Designing a minibinder against a bacterial acyltransferase

The surface covered by the binder lies near the start of the target chain, where short strands and loops present exposed backbone beside a patch of nonpolar side chains. The target is an acyltransferase from the Bacteroidota/Chlorobiota group, and the binder has 63 residues. Nothing here comes from a binding experiment: every structure and every effect is a prediction.

Target sequence: MGDNTTVGYHTYLFASDSITIGANCLIAPFVYLVDSDHSIARDELINRQPNQTSPIVIGNDVWIGTGAKILKGVTIGDGAVVAAGALVKDDVAPYTIVGGIPAKKISERT

Starting binder: MKGHIRFEANSKTYDVTGTVNDDGSVTLVVEDEDGREERTYPAADDPEEVMHRVQTQAVRERQ

The predicted pose of the binder on its target:
């Protein structure tokens, strides 16, 4: 029996700073983890502004459903579940199930 | 630019570091408790894309 995190096909980890993923996670296909975005000050072209980064941390025993996007600076607590297609821009408490755009708490694992 | 991925698989902790070098090449270092591997990818027009692509591939290959 091994401690296995799995990452599905067409899932990308866009680490420009730091992405940490704990043990026994299921990360479905078509998931994007992106720890950066562009600055958008109006006095400069967006493509000439620097990226802003903030680490992403995924705990242990996390399930991230297909098509979910995890944005910069998000911590997903141990045992959390991210529903398919969710846009996660805020931290997810342990053993919490979130979904939607933007992701909101739906329920808890019991 | 330097991106890090730390992940746990196969009862190991892996550390994957991608660095975009000054000449546009990308160096990828993968470390775990058993060793260290290093590769340098040729200079590219979009080295950040290369860095993200090879980082993800390294994770996928080790699960």
């Amino acid at each position: 029996m091994g401690d296995n995190t799995t990452v599905g096909y067409h899932t990308y980890l866009f680490a420009s700073d730091s992405i940490t993923i704990g043990a026994n996670c299921l990360i479905a296909p078509f998931v994007y983890l992106v720890d950066s975005d562009h600055s958008i000050a109006r006095d400069e072209l967006i493509n000439r502004q620097p990226n802003q980064t903030s680490p992403i941390v995924i705990g242990n025993d996390v399930w991230i459903g297909t098509g979910a996007k995890i944005l910069k600076g998000v911590t997903i607590g141990d045992g959390a579940v991210v529903a398919a297609g969710a846009l996660v821009k805020d931290d997810v408490a342990p053993y919490t199930i979130v979904g939607g755009i933007p992701a909101k708490k739906i329920s808890e694992r019991t | 630019m330097k991106g890090h991925i730390r992940f746990e698989a196969n009862s190991k902790t892996y550390d994957v570091t991608g660095t975009v070098n000054d000449d546009g090449s990308v160096t990828l270092v993968v470390e775990d408790e058993d060793g260290r591997e290093e590769r340098t990818y040729p200079a590219a027009d979009d080295p950040e894309e290369v860095m993200h692509r090879v980082q993800t591939q390294a994770v996928r290959e080790r699960q």

At the start, the binder's first strand pairs with target D17, I19 and I21 through backbone hydrogen bonds, and the following loop reaches target D3 and N4. The binder's helix lies across target Y12 to S16, with its far end near target V7. Each trial is compared with the parent, the best design so far, and its replacements are carried forward only if predicted binding improves. Residues belong to the binder unless labelled as the target's.

Trial 1. Replacing R with D at position 6 and M with T at position 51 greatly reduces predicted binding. In the parent, R6 pairs its backbone with target I19 and I21 and rests against target T20, while helix residue M51 only grazes target A15 and S16. The variant cannot be placed reliably on the target. Aspartate is short and a poor strand former, so it may unsettle the pairing, although either change could be responsible.

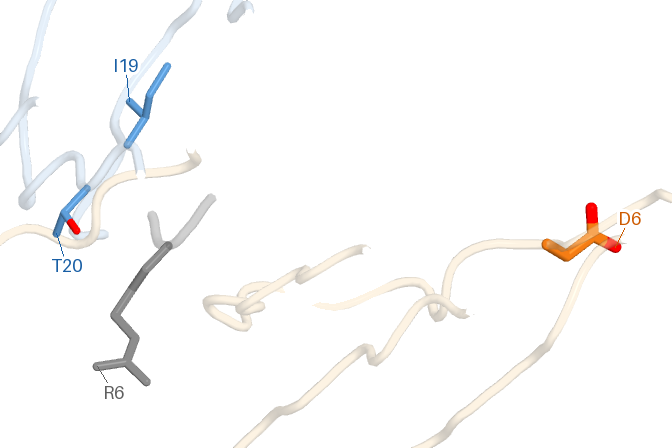
R to D at binder position 6, overlaid on the parent's pose near target I19 and T20, with the old side chain gray, the new one orange and target residues blue. In every panel, a dashed line is a polar contact in that particular model; the text follows the consensus of the predictions, so the two can differ.

Trial 2. The replacements are K to L at position 2, A to Y at 9, H to L at 52 and Q to W at 55, and predicted binding falls sharply. No dependable arrangement of the complex emerges. Of the original four, only H52 makes substantial contact, lying against target F14 and A15 and hydrogen bonding to target S16. Leucine cannot supply that bond, and the two new aromatic rings may also be hard to accommodate.

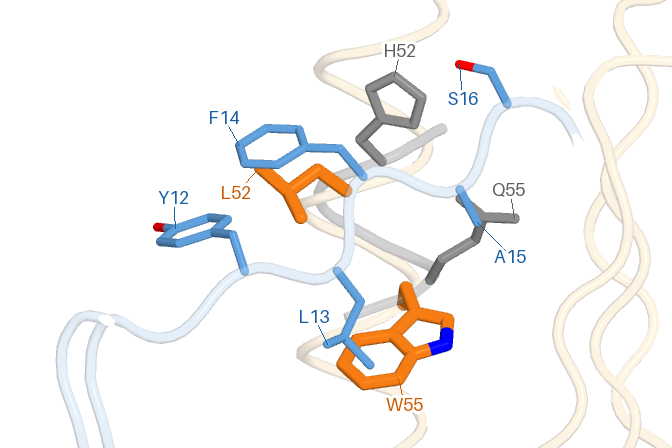
H to L at binder position 52 and Q to W at 55, overlaid on the parent's pose beside target Y12 to S16.

Trial 3. With G to D at position 3, predicted binding is greatly reduced. G3 sits on the first strand, just brushing target A15, S16 and D17, and the variant's position on the target is uncertain. Aspartate adds both bulk and a negative charge near the acidic target D17, which suggests crowding or repulsion. A residue with little contact can still be hard to replace.

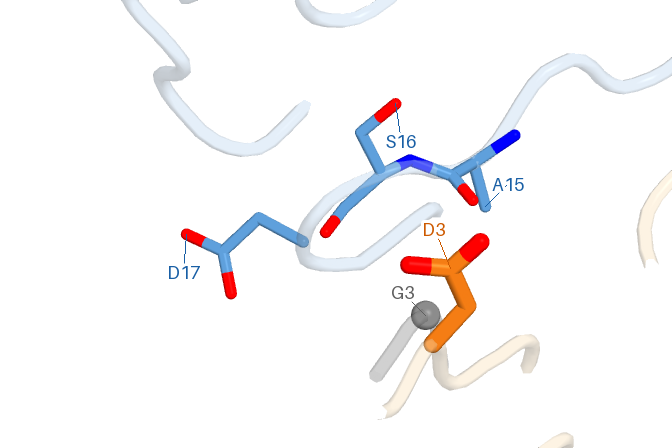
G to D at binder position 3, with target A15, S16 and D17.

Trial 4. Changing R to Y at position 6, S to G at 11, T to V at 56 and R to I at 60 reduces predicted binding. Y6 preserves the strand pairing and adds contact with target S18, as does H4, while G11 stays marginal. On the helix, V56 touches target L13 but loses threonine's hydrogen bond to its backbone and the contact with target Y12. I60 still meets target Y9 but cannot bond to the backbone of target T11. These losses may outweigh the gains.

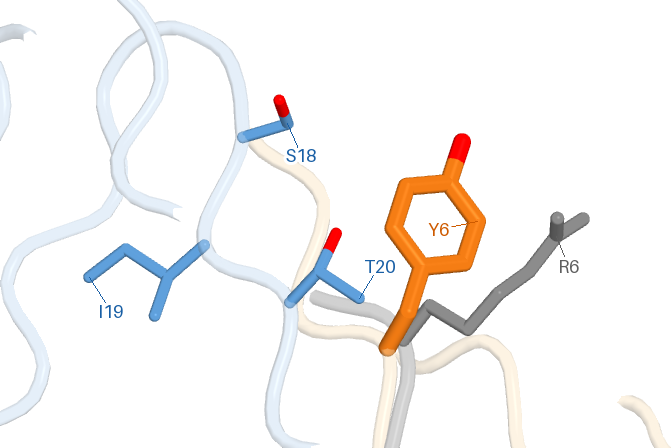
R to Y at binder position 6, with target S18, I19 and T20.

Trial 5. Replacing Q with M at position 55 improves predicted binding, and this variant becomes the parent. The contacts offer little explanation: glutamine on the helix skims target L13 and A15, and methionine skims only target A15. A flexible, nonpolar side chain may simply suit these nonpolar surroundings better than an amide does.

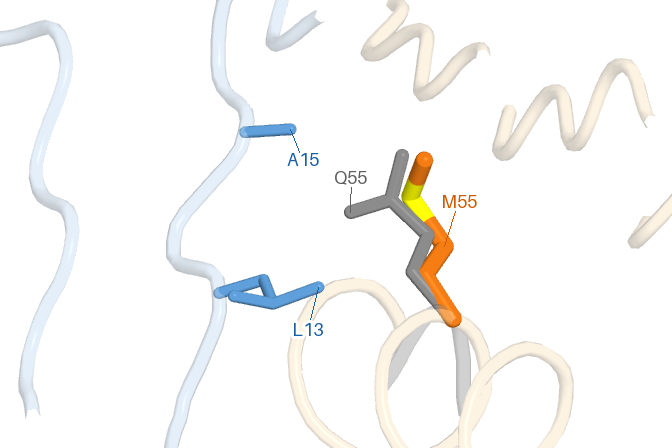
Q to M at binder position 55, with target L13 and A15.

Trial 6. Together, I to Q at position 5, F to L at 7, A to V at 9 and E to L at 49 bring a large reduction in predicted binding. The modelling no longer settles on a binding position. F7, A9 and E49 have only glancing contacts in the parent, whereas I5 nestles against target L13 and A15. A polar glutamine in that nonpolar patch is a plausible cause, though it is not tested alone.

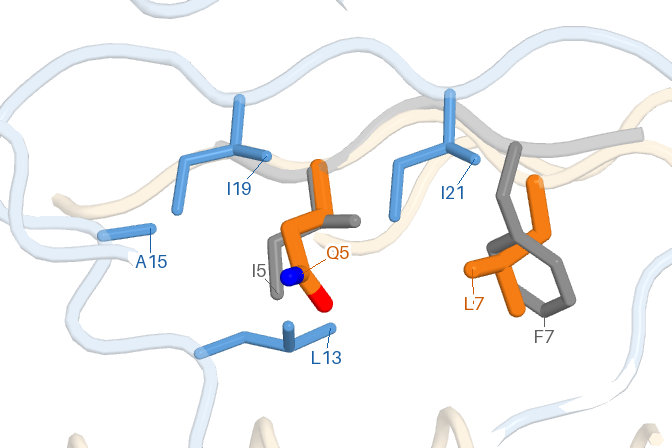
I to Q at binder position 5 and F to L at 7, overlaid on the parent's pose near target L13, A15, I19 and I21.

Trial 7. After N to Q at position 10 and Q to F at position 63, predicted binding is reduced. The loop loses N10's backbone hydrogen bond to target N4. At the chain's end, F63 lies against target T5 and V7 but gives up the bond to the latter's backbone. I5 gains contact with target I19, yet E8 loses a bond to target T5 and R60 loses contact with target Y9. The added nonpolar contact apparently does not compensate.

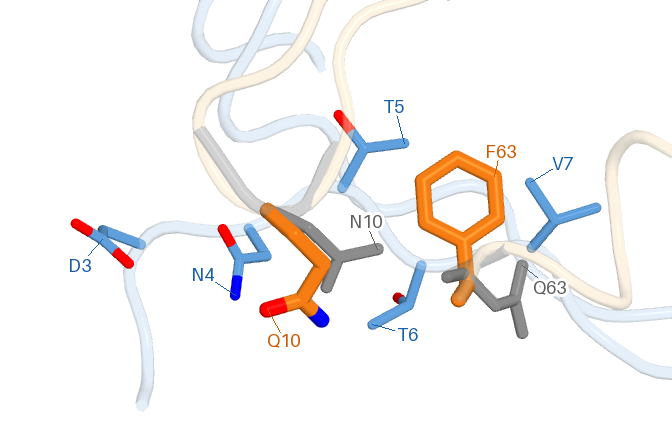
Q to F at binder position 63 and N to Q at 10, with target D3 to V7.

Trial 8. Replacing M with Y at position 55 reduces predicted binding by a wide margin. Tyrosine makes firmer contact with target A15 and hydrogen bonds to its backbone, and H4 gains contact with target S18, so the contacts do not explain the result. Perhaps a rigid ring fits less comfortably than methionine's pliable chain. More contacts need not mean a better design.

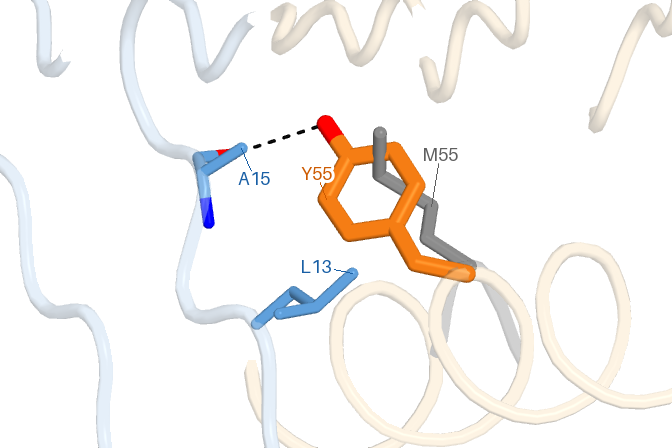
M to Y at binder position 55, with target L13 and A15.

Trial 9. With F to I at position 7 and E to P at position 8, predicted binding is improved, and both replacements enter the parent. Where F7 hardly reaches target I21, I7 sits against both target I21 and T5. Proline has no backbone NH to donate, and the pairing with target I21 disappears. However, P8 keeps a backbone bond to target T5 and fits against target T5, G22 and A23, while S11 gains a backbone bond to target N4. Closer packing and a stiffer backbone may both contribute.

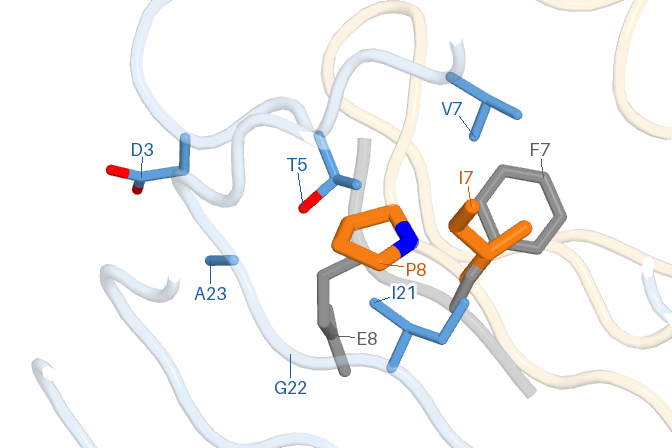
E to P at binder position 8 and F to I at 7, with target T5, I21, G22 and A23 among the residues drawn.

Trial 10. Changing K to A at position 2, A to V at 9, K to R at 12 and R to L at 60 improves predicted binding, so all four are carried forward. A2 and V9 remain peripheral, and R12 makes no lasting contact. The clearest difference is on the helix, where R60's hydrogen bond to the backbone of target T11 gives way to L60 resting against target V7. Leucine beside valine is a natural nonpolar match, but its share of the gain is unknown.

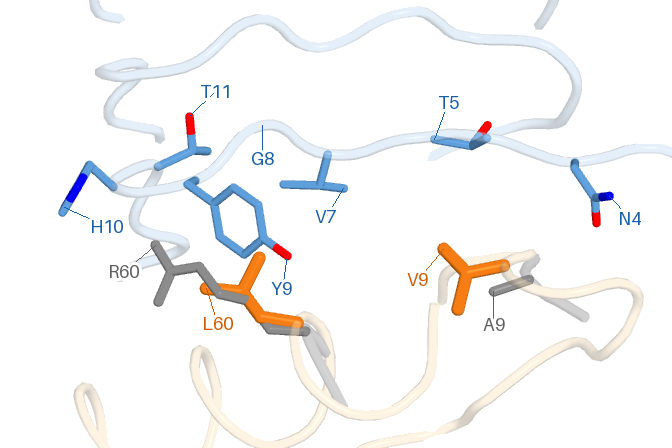
R to L at binder position 60 and A to V at 9, with target N4, T5 and V7 to T11.

Trial 11. The replacements I to F at position 7 and Q to E at position 57 leave predicted binding reduced. Phenylalanine again only brushes target I21 and loses target T5, while neither residue at 57 engages the target. The bond from S11 to target N4 and the contact between V59 and target L13 also vanish. This supports a preference for isoleucine at 7, although the new charge at 57 could matter too.

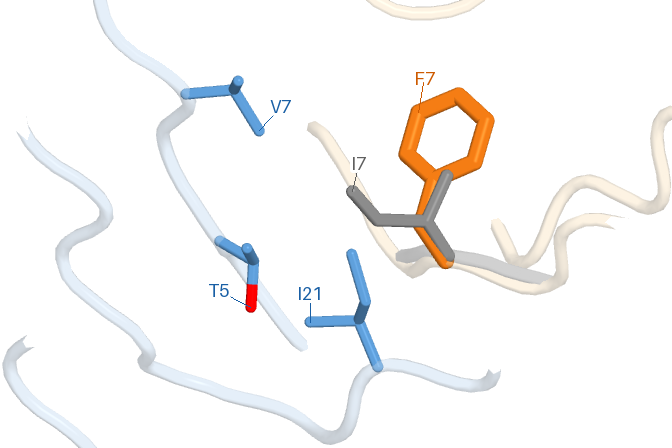
I to F at binder position 7, with target T5, V7 and I21.

Trial 12. With V to P at position 9 and M to Q at position 55, predicted binding drops steeply. Both parent residues make only light contact, V9 with target N4 and T5 and M55 with target A15, yet the variant has no trustworthy placement. Restoring glutamine undoes the favorable change of trial 5, and a second consecutive proline may distort the end of the strand.

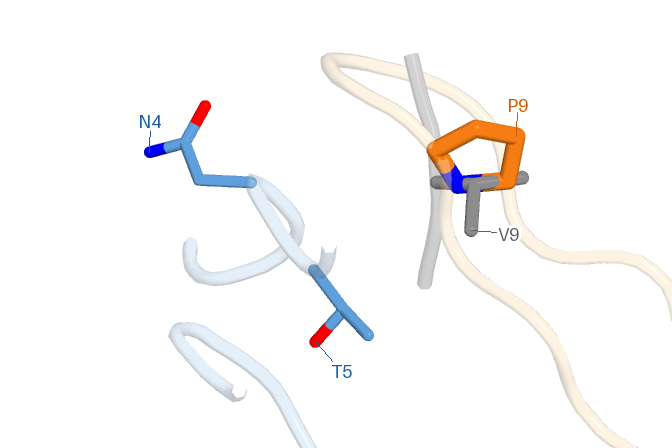
V to P at binder position 9, with target N4 and T5.

Trial 13. Replacing I with V at position 5 and P with Y at position 8 greatly reduces predicted binding. The smaller valine keeps target L13 but loses target A15. Y8 restores backbone pairing with target I21 and touches target D3 and A23, but no longer lies against target T5 and G22. S11 shifts its bond from target N4 to D3, and V59 loses target L13. A snug fit may count for more here than the recovered pairing.

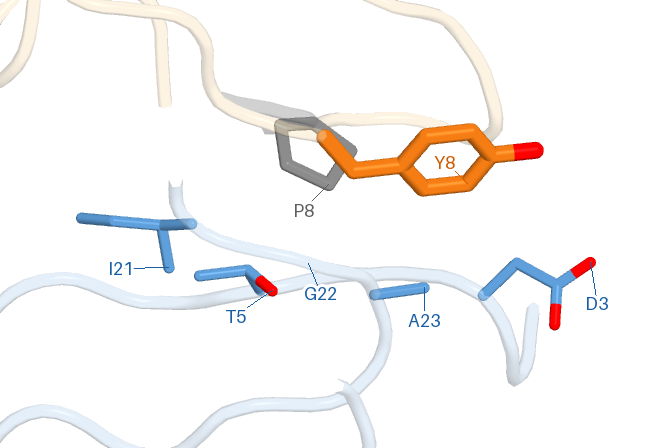
P to Y at binder position 8, with target D3, T5, I21, G22 and A23.

Trial 14. For N to D at position 10 with V to A at position 59, the reduction in predicted binding is large. The binder cannot be positioned with any certainty. N10 bonds to target N4 through backbone, which aspartate could also do, but its charge may be unwelcome near target D3. Alanine probably leaves a gap where V59 covers target L13.

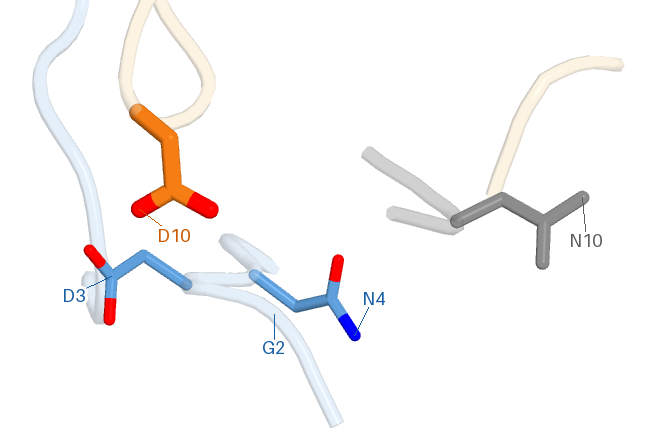
N to D at binder position 10, overlaid on the parent's pose near target G2, D3 and N4.

Trial 15. The replacements are I to A at position 7, S to G at 11, T to V at 56 and Q to W at 63, and predicted binding is much reduced. A7 retains target I21 but loses target T5, and neither G11 nor N10 bonds to target N4. V56 and W63 forfeit the hydrogen bonds to the backbone of target L13 and V7, respectively, and V59 also loses target L13. The damage is too widespread to assign to one replacement.

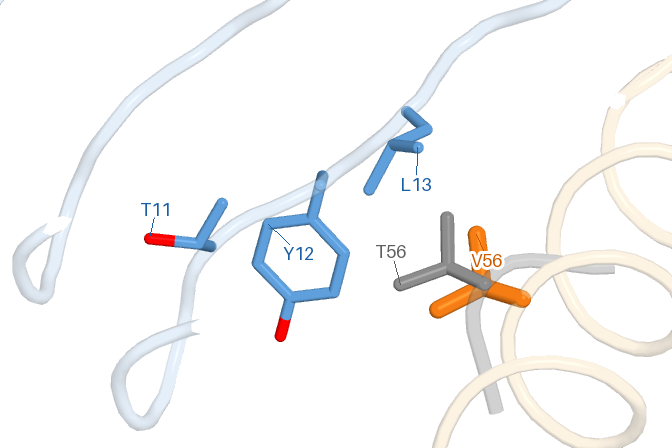
T to V at binder position 56, with target T11, Y12 and L13.

Trial 16. Replacing I with R at position 5 sharply reduces predicted binding. The variant finds no convincing place on the target. Isoleucine fits against target L13 and A15, where a long, charged arginine is probably costly to bury. This single replacement strengthens the inference from trials 6 and 13 that position 5 needs a well-fitting nonpolar side chain.

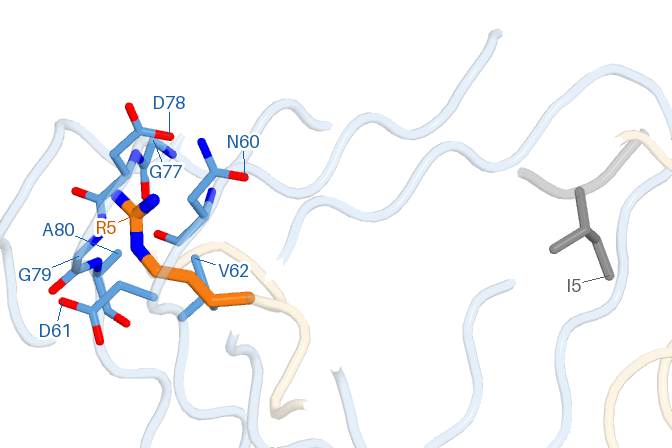
I to R at binder position 5, overlaid on the parent's pose, with target N60 to V62 and G77 to A80.

Trial 17. With A to R at position 2, S to N at 11, H to N at 52 and T to V at 56, predicted binding is greatly reduced. R2 stays peripheral, N11 adds a hydrogen bond to target N4, and E48 gains one to target N51. However, N52 keeps only target F14, losing target A15 and the bond to target S16. V56 touches target Y12 and L13 but again lacks the bond to the backbone. The losses along the helix seem to dominate.

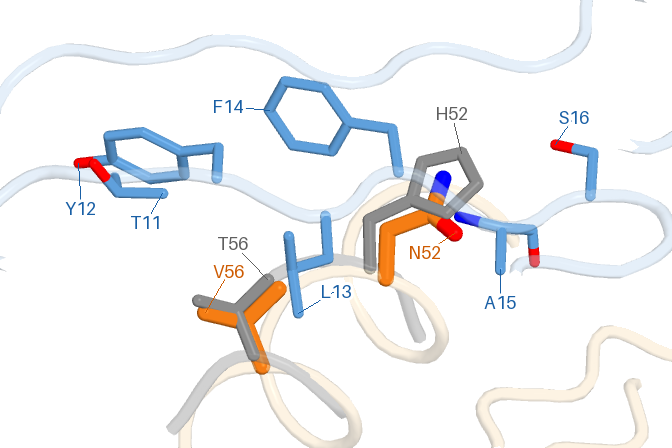
H to N at binder position 52 and T to V at 56, with target T11 to S16.

The best design overall comes from trial 10 and includes the replacements from trials 5 and 9. It carries A2, I7, P8, V9, R12, M55 and L60. Its predicted binding is greatly improved over the start, and its interface is modelled with confidence.

Final binder: MAGHIRIPVNSRTYDVTGTVNDDGSVTLVVEDEDGREERTYPAADDPEEVMHRVMTQAVLERQ

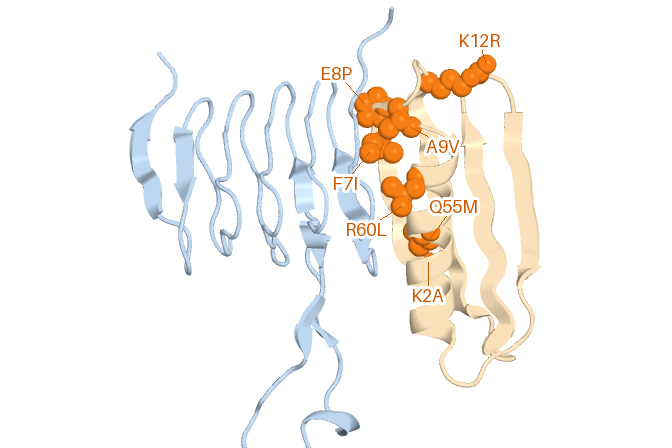
The whole final complex, with the target pale blue, the binder pale orange and the side chains that differ from the start as orange spheres.

For this target, the predictions favor a strand that pairs with target D17, I19 and I21 through the backbone of H4 and R6. Along it, they favor glycine at 3, isoleucine at 5 against target L13 and A15, and the combination of I7 and P8 around target T5 and I21 to A23. N10 and S11 hold the loop to target N4.

On the helix, the favored design combines nonpolar cover with specific hydrogen bonds. M55 supplies a flexible nonpolar chain near target A15, V59 covers target L13, and L60 meets target V7. E48 and H52 bond to target S16, while T56 and Q63 bond to the backbone of target L13 and V7.

The clearest things to avoid, each predicted from a single replacement, are aspartate at 3, arginine at 5 and tyrosine at 55. Every variant that replaces R6, N10, H52, T56 or Q63 also has reduced predicted binding, but always alongside other changes, so the case for keeping each of those residues is less certain.